The target is a DUF4258 domain-containing protein from Thermaceae.

Target sequence: MAGGEEPFDFSTSQIHAWEVERIRQAFRQGRYSIEKHAFRRMMERGIRPNEVRDVVMNGAAVSKDLPGNPRDRRPGINFERTLEDDRRVRVKVSWREGYFVVTTHEVSG

Starting nanobody, numbered sequentially rather than by an antibody scheme: DVQLVESGGGLVQPGGSLRLSCAASGRTFSNYVMGWFRQAPGKAREFVVAIISDGDTFDAVSLEGRFTISRDNAKNTVYLQINSLRPEDTAVYYCASLRDSITFKFGQEPGYAYWGQGTLVTVSS

Modelled complex:
Amino acid sequence: MAGGEEPFDFSTSQIHAWEVERIRQAFRQGRYSIEKHAFRRMMERGIRPNEVRDVVMNGAAVSKDLPGNPRDRRPGINFERTLEDDRRVRVKVSWREGYFVVTTHEVSG
Amino acid sequence: DVQLVESGGGLVQPGGSLRLSCAASGRTFSNYVMGWFRQAPGKAREFVVAIISDGDTFDAVSLEGRFTISRDNAKNTVYLQINSLRPEDTAVYYCASLRDSITFKFGQEPGYAYWGQGTLVTVSS
Repeated sequence: MAGGEEPFDFSTSQIHAWEVERIRQAFRQGRYSIEKHAFRRMMERGIRPNEVRDVVMNGAAVSKDLPGNPRDRRPGINFERTLEDDRRVRVKVSWREGYFVVTTHEVSG
Repeated sequence: DVQLVESGGGLVQPGGSLRLSCAASGRTFSNYVMGWFRQAPGKAREFVVAIISDGDTFDAVSLEGRFTISRDNAKNTVYLQINSLRPEDTAVYYCASLRDSITFKFGQEPGYAYWGQGTLVTVSS
């Protein structure tokens, strides 16, 4: 059971199904934001906002970043999907002041 | 300041199509992200679709591809093409421009800074 208002269980790196479902329900309803710097990087790499949503909705939750990471990585859950053009896109969803926020993304292919 | 004026609403039959327009004036239009929202009677205003200055779009999941947004930067105008109209599409449709912020909320009212007055679409059999 998750405690309090935080939508992530940061006591473990295991990804719970309820964490993913909370994120996906929010994305289904458009209740998320994209950090300005993440958006600029998306545009530079040709990643469309609808593709970001597709990665979260239809991709796999592949890892959870915990607080206190010495590399200054934001806590959250990473989602990954290989798109039809074979790009492998990874998107991190974090929680910030009451909103799910896309804070980083990676592309390989 | 940006001023937004919607037009093209009216009474249509189910299965019909309608094209809404949103004329923008004021600041330079070409750098804005523009969106359409709608508010059905007795309901909260909901996101429909947005278009970025480069023509990329961001759609509400629930709308089944019946809504197509486009923009003409030379005319400072955004268009919403609505096809296969249904009675549940009856609503006031609003055009809005995205708030410049450290986070962008493409699918939510608080993400938008300037709003038009709306244009009514009524779909009745």

All structures and binding outcomes here were predicted computationally, and none was measured.

## Variant 1: D100Y/F106Q

With D100Y/F106Q in place, the binder was predicted to fall far short of the starting design. In the binder's CDR3, D100 had formed a salt bridge with target K36, and F106 had rested against target I34 and F39. The variant could not be placed reliably on the target. Losing a charge pair and putting a polar amide on a hydrophobic patch could each have contributed.

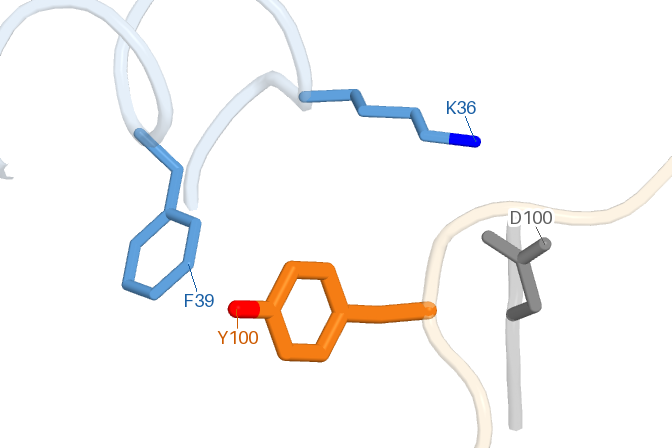
D100Y near target K36 and F39, laid onto the earlier pose, with the old side chain gray, the new one orange and target residues blue. These views use one predicted model apiece and draw its polar contacts as dashes; the description keeps to bonds found in a majority of the models.

## Variant 2: T103D/F104Y

For T103D/F104Y, the computed result was a large gain in binding over the starting design. In CDR3, T103 had leaned on target E35, whereas D103 formed a salt bridge with target R96 and lay against target Y99 and V101. Like the phenylalanine before it, Y104 made a backbone-to-backbone hydrogen bond with target I34 and contacted target K36 and F39. Binder K105 lost touch with target S33.

The new charge pair offered the likeliest explanation, although neither swap was tried alone. Both were carried forward.

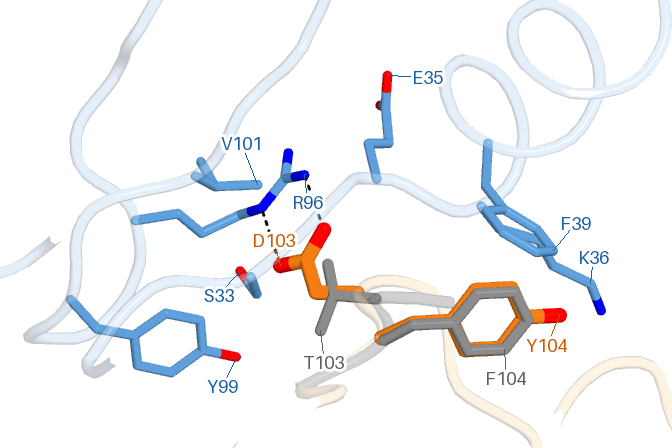
T103D/F104Y among target E35, K36, F39, R96, Y99 and V101.

## Variant 3: T57P/I102V

In the model, T57P/I102V left binding about level with the best design so far. Binder position 57, in CDR2, only grazed target N50 as either threonine or proline. In CDR3, V102 kept the hydrogen bond that I102 had made with target K36. That bond joined two backbones, which probably explained why a shorter side chain was tolerated. Neither swap was kept.

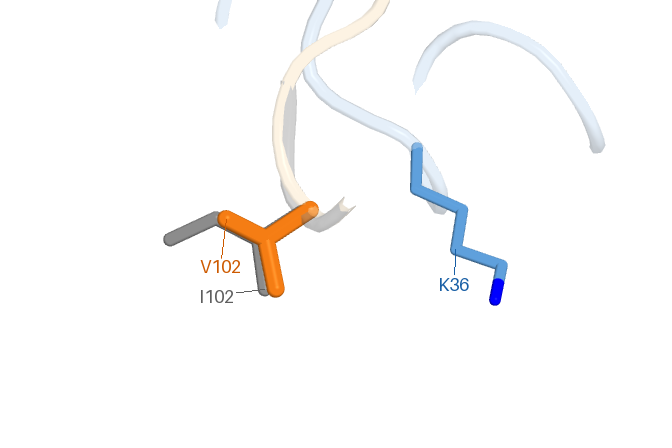
I102V beside target K36.

## Variant 4: F106W/Q108Y

The binder with F106W/Q108Y was predicted to bind far less well than the best design so far. In CDR3, W106 retained target I34 but lost F39. Binder Q108 had touched target G30 and R31 and hydrogen-bonded to the backbone of target Y32. Y108 instead bonded to the backbone of target E97 and lay against target Y99.

The whole pose shifted. Binder I102 gained side-chain contact with target K36, but binder I52 left target M43 and P49, and binder D56 left target R48. The bulkier residues may have pulled CDR2 out of place.

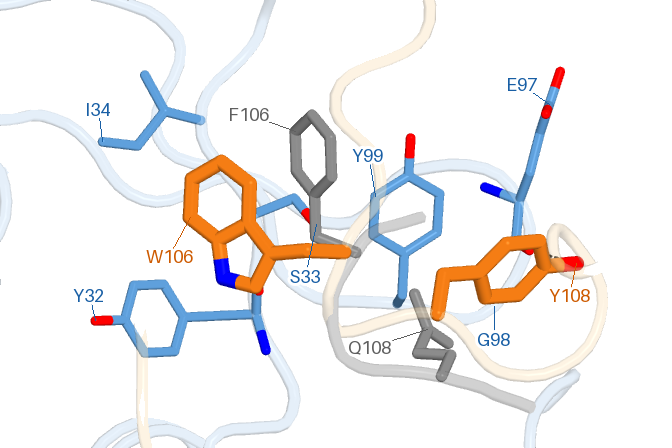
F106W/Q108Y near target Y32, I34, E97 and Y99, with the old binder laid onto the new pose.

## Variant 5: Y32E/I52L

Y32E/I52L probably made little difference to predicted binding. The binder's own position 32, in CDR1, had no lasting target contact before or after. In CDR2, I52 had nestled against target F39, M43 and P49, and leucine kept F39 and P49. Binder D103 also came close to the like-charged target E35. A similarly sized hydrophobic residue seemed adequate at 52, but the pair was not adopted.

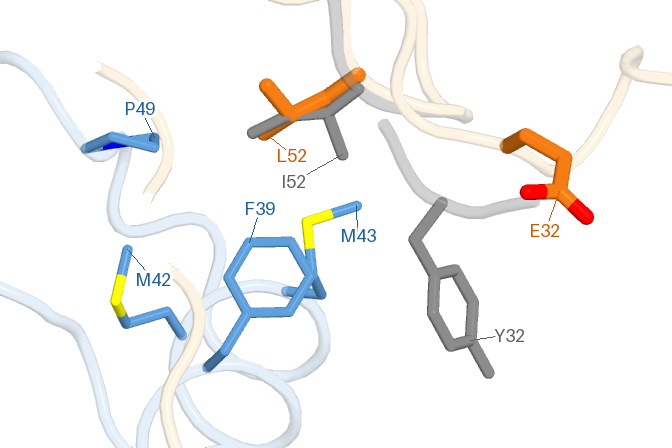
Y32E/I52L with target F39, M42, M43 and P49.

## Variant 6: Y32R/F106G

Swapped into the best design so far, Y32R/F106G severely impaired modelled binding. No dependable complex emerged. Binder Y32 had been making no steady contact, so suspicion fell mainly on F106G. Glycine removed the side chain that had covered target I34 and F39, and it may also have made CDR3 more flexible.

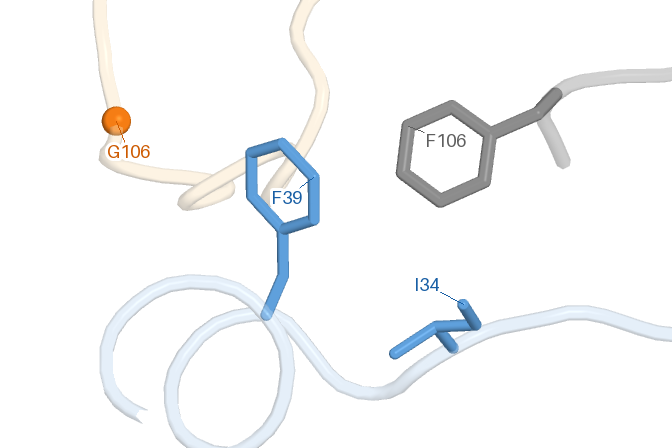
F106G beside target I34 and F39, laid onto the earlier pose.

## Variant 7: S101Y/K105Y

With S101Y/K105Y in place, the binder appeared in the predictions to trail the best design so far by a wide margin. In CDR3, S101 had only brushed target K36, while K105 had lain against target Y99, a contact suited to lysine's long hydrocarbon stem. The variant's position on the target was uncertain. Two added rings may have crowded the loop, but the old contacts did not settle the cause.

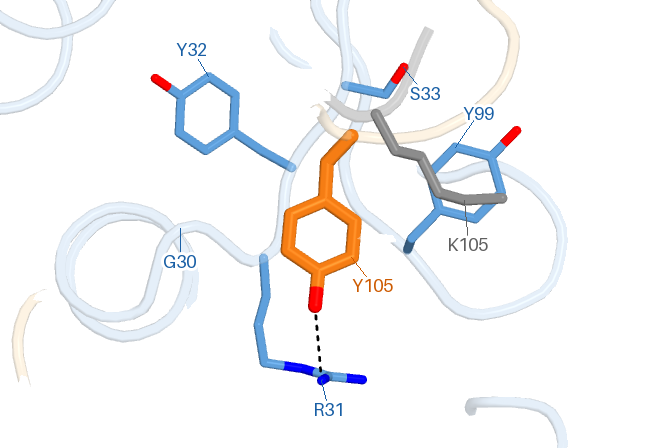
K105Y near target R31, Y32, S33 and Y99.

## Variant 8: Y104L/F106D

For Y104L/F106D, the predicted result was a heavy loss in binding relative to the best design so far. Binder Y104 had contacted target K36 and F39, and F106 had covered target I34 and F39. The swaps thus removed both CDR3 rings from F39, and the model found no convincing arrangement. Aspartate was a plausible culprit, since burying a charge against hydrophobic residues is costly.

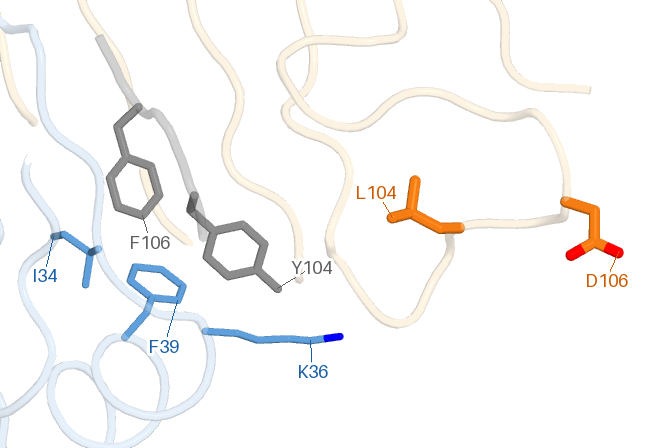
Y104L/F106D near target I34, K36 and F39, laid onto the earlier pose.

## Variant 9: Y32H/D54N

In the model, Y32H/D54N left the binder better at binding than the best design so far. Binder H32, like the tyrosine it replaced, made no consistent target contact. In CDR2, D54 had no steady contact in that design either, and N54 just reached target M43. A neutral amide may have sat more comfortably beside methionine than a charge did, but such small contact changes did not really explain the gain. Both swaps were carried forward.

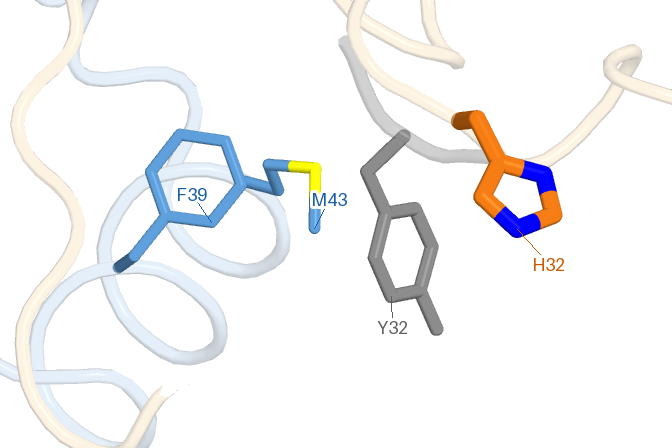
Y32H with target F39 and M43.

## Variant 10: S53P/I102V

The binder with S53P/I102V roughly matched the best design so far in predicted binding. In CDR2, S53 had skimmed target M43, and proline's nonpolar ring made fuller contact with it. Binder V102 again preserved the backbone bond to target K36. The closer fit at M43 brought no evident benefit in this pairing, and the design stayed as it was.

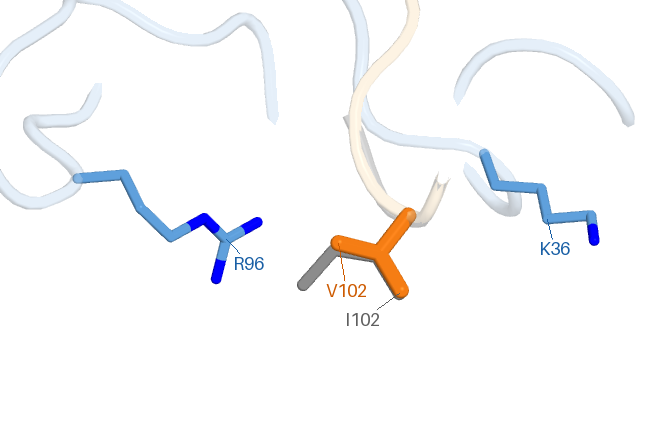
I102V with target K36 and R96.

## Variant 11: V33Y/I52L/D56N/I102V

V33Y/I52L/D56N/I102V probably weakened binding, according to the model. In CDR1, V33 had hardly reached target F39, whereas Y33 pressed against it. Binder L52 kept target F39, M43 and P49, N56 stayed against target R48, and V102 held its backbone bond to target K36. Binder N54 also settled onto target M43.

The contacts did not account for the loss. Since I52L and I102V had appeared in neutral variants, the bulk of Y33 or the removal of a negative charge beside target R48 seemed more suspect.

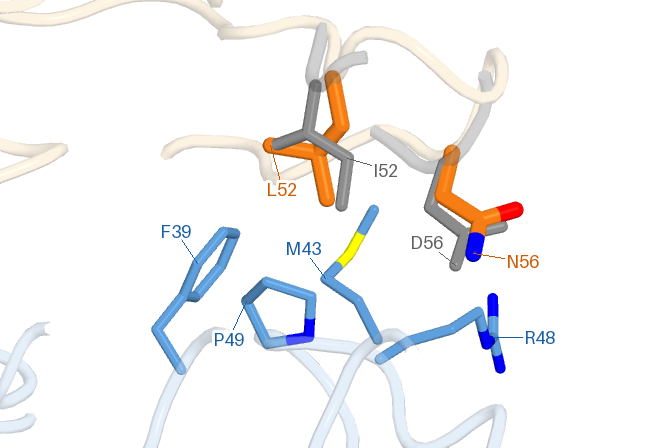
I52L/D56N with target F39, M43, R48 and P49.

## Variant 12: I102D/Y104F

Swapped into the best design so far, I102D/Y104F left predicted binding essentially unaltered. Binder D102 kept the backbone bond to target K36 despite its very different chemistry. F104 kept the backbone bond to target I34 and the contacts with target K36 and F39. The tyrosine hydroxyl therefore looked dispensable, which indirectly supported T103D as the source of variant 2's gain. Neither swap was retained.

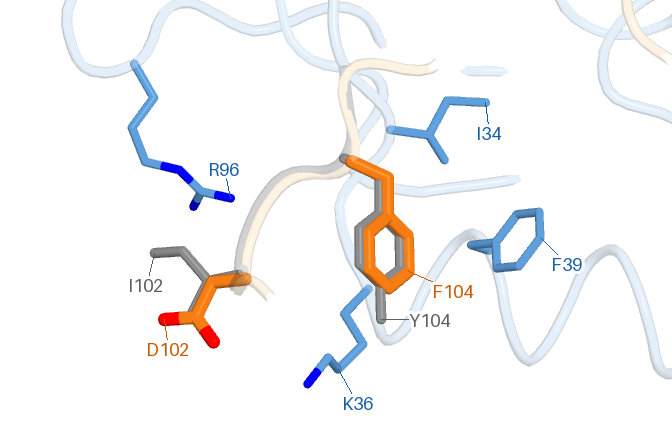
I102D/Y104F with target I34, K36, F39 and R96.

## Variant 13: S53P/T57G/Y104W/F106Y

With S53P/T57G/Y104W/F106Y in place, the binder was expected to bind much more poorly than the best design so far. It had no trustworthy docked position. Binder S53 and T57 had made only glancing contacts, with target M43 and N50 respectively, while Y104 and F106 had both rested on target F39. Enlarging both rings may have overfilled that space, although glycine could also have loosened CDR2.

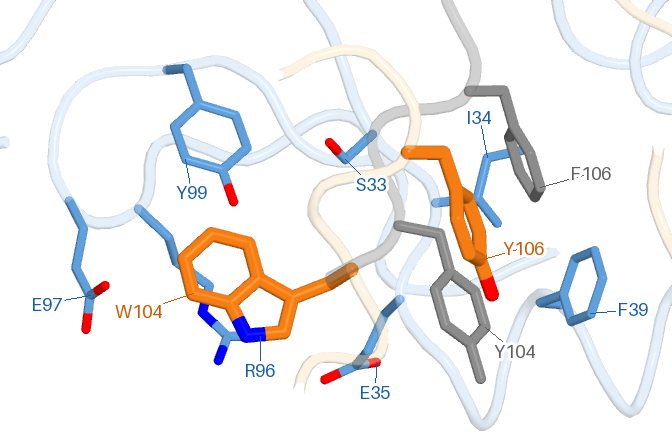
Y104W/F106Y with target I34, E35, F39, R96 and Y99.

## Variant 14: S53P/F58W/I102V/F106I

For S53P/F58W/I102V/F106I, the computed result was a gain in binding over the best design so far. In CDR2, P53 went beyond serine's light touch on target M43 to lie against both M43 and F39. Binder F58 had contacted target Y32, P49 and R53, and W58 exchanged R53 for I34. In CDR3, I106 kept target F39 but gave up I34, while V102 held the backbone bond to target K36.

Binder V33 gained contact with target F39, and binder N54 with target M43. Binder D59 lost its salt bridge and backbone hydrogen bond to target R53.

S53P/I102V had been neutral, so the gain probably involved the other swaps. The larger W58 may have covered the surface vacated by the smaller, still hydrophobic I106. All four were carried forward.

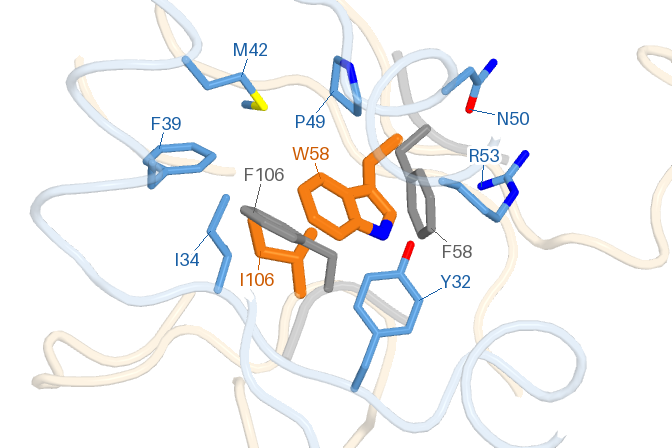
F58W/F106I with target Y32, I34, F39, P49 and R53.

## Variant 15: D56W/K105V

In the model, D56W/K105V left the binder far worse at binding than the best design so far. Binder D56 had touched target P49, whereas W56 spread across target M42, M43 and G46 through P49. Binder V105 kept target Y99 and added S33. Binder W58 also reached target S33, and D59 regained its bonds to target R53.

However, binder I52 lost target M43 and P49, and binder V33 lost target F39. The tryptophan may have displaced a well-fitted hydrophobic cluster, so that broader contact did not mean a better fit.

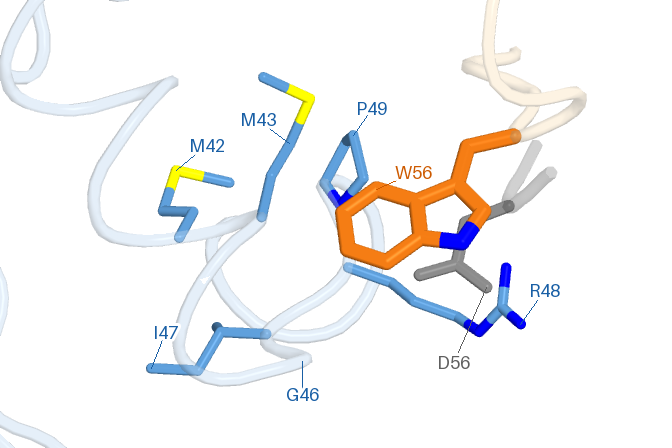
D56W against target M42, M43, G46, I47, R48 and P49.

## Variant 16: I52S/N54G

The binder with I52S/N54G lagged far behind the best design so far in predicted binding. Binder I52 had fitted against target F39, M43 and P49, but serine only skirted F39 and M43. G54 lost asparagine's contact with target M43, and binder P53 came away from both F39 and M43. The smaller side chains apparently left this hydrophobic face poorly covered.

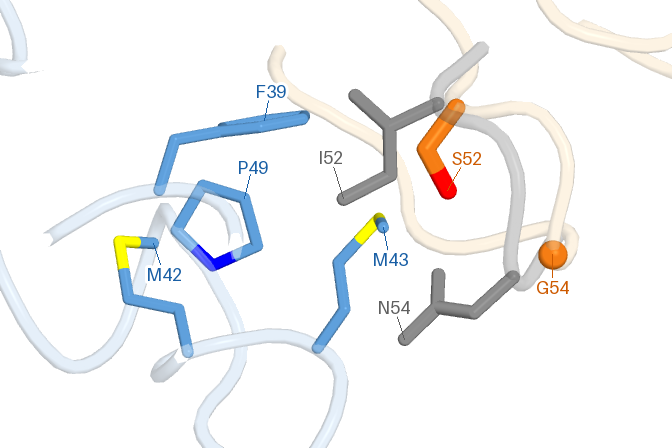
I52S/N54G with target F39, M42, M43 and P49.

## Variant 17: N54I/W58K

N54I/W58K probably impaired binding greatly, judging by the predictions. Binder N54 had rested on target M43, and W58 on target Y32, I34 and P49. The variant yielded no reliable pose. Replacing a broad ring with a flexible, charged chain on that largely nonpolar surface was the likelier cause, though N54I was not tested separately.

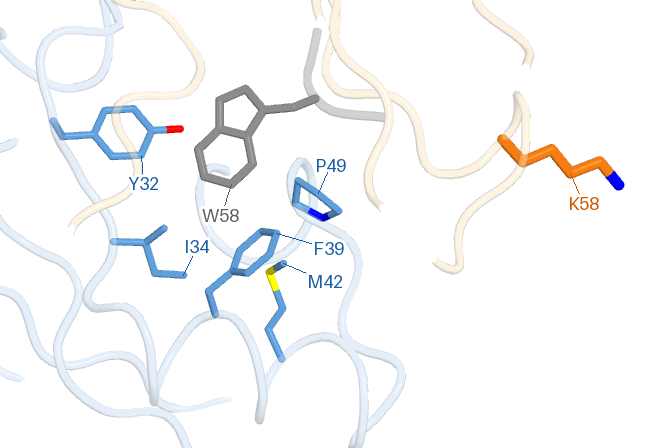
W58K near target Y32, I34, F39 and P49, laid onto the earlier pose.

## The resulting design

Variant 14 was the best overall, carrying Y32H/S53P/D54N/F58W/I102V/T103D/F104Y/F106I. It was predicted to bind far better than the starting nanobody, with a confidently modelled interface.

Final sequence: DVQLVESGGGLVQPGGSLRLSCAASGRTFSNHVMGWFRQAPGKAREFVVAIIPNGDTWDAVSLEGRFTISRDNAKNTVYLQINSLRPEDTAVYYCASLRDSVDYKIGQEPGYAYWGQGTLVTVSS

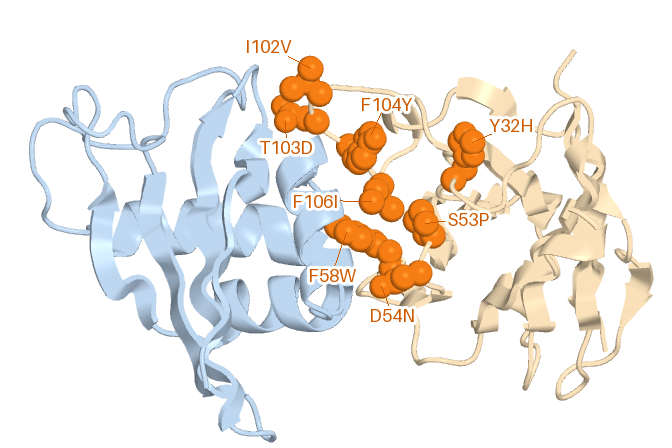
The whole final complex, with the target pale blue, the binder pale orange and side chains that differ from the start as orange spheres.

## What this target wants

The predictions favored close hydrophobic cover of target F39, M43 and P49, on its helices, and of the neighboring strand residues Y32 and I34. On the binder, this meant isoleucine or leucine at 52, an aromatic at 58, phenylalanine or tyrosine at 104, and phenylalanine or isoleucine at 106, the latter tested only alongside W58. Binder V33, P53 and N54 completed the cover.

Around this patch, the favored designs paired binder D100 with target K36 and binder D103 with target R96. They kept binder K105 against target Y99 and binder Q108 bonded to the backbone of target Y32. Backbone hydrogen bonds from binder 102 and 104 to target K36 and I34 anchored CDR3, and position 102 accepted isoleucine, valine or aspartate.

The predictions disfavored variants with serine at binder 52, lysine at 58, or glycine, glutamine or aspartate at 106. They also disfavored those adding bulk to CDR3 or placing tryptophan at 56. Because swaps always came in groups, these preferences remained inferences about individual positions.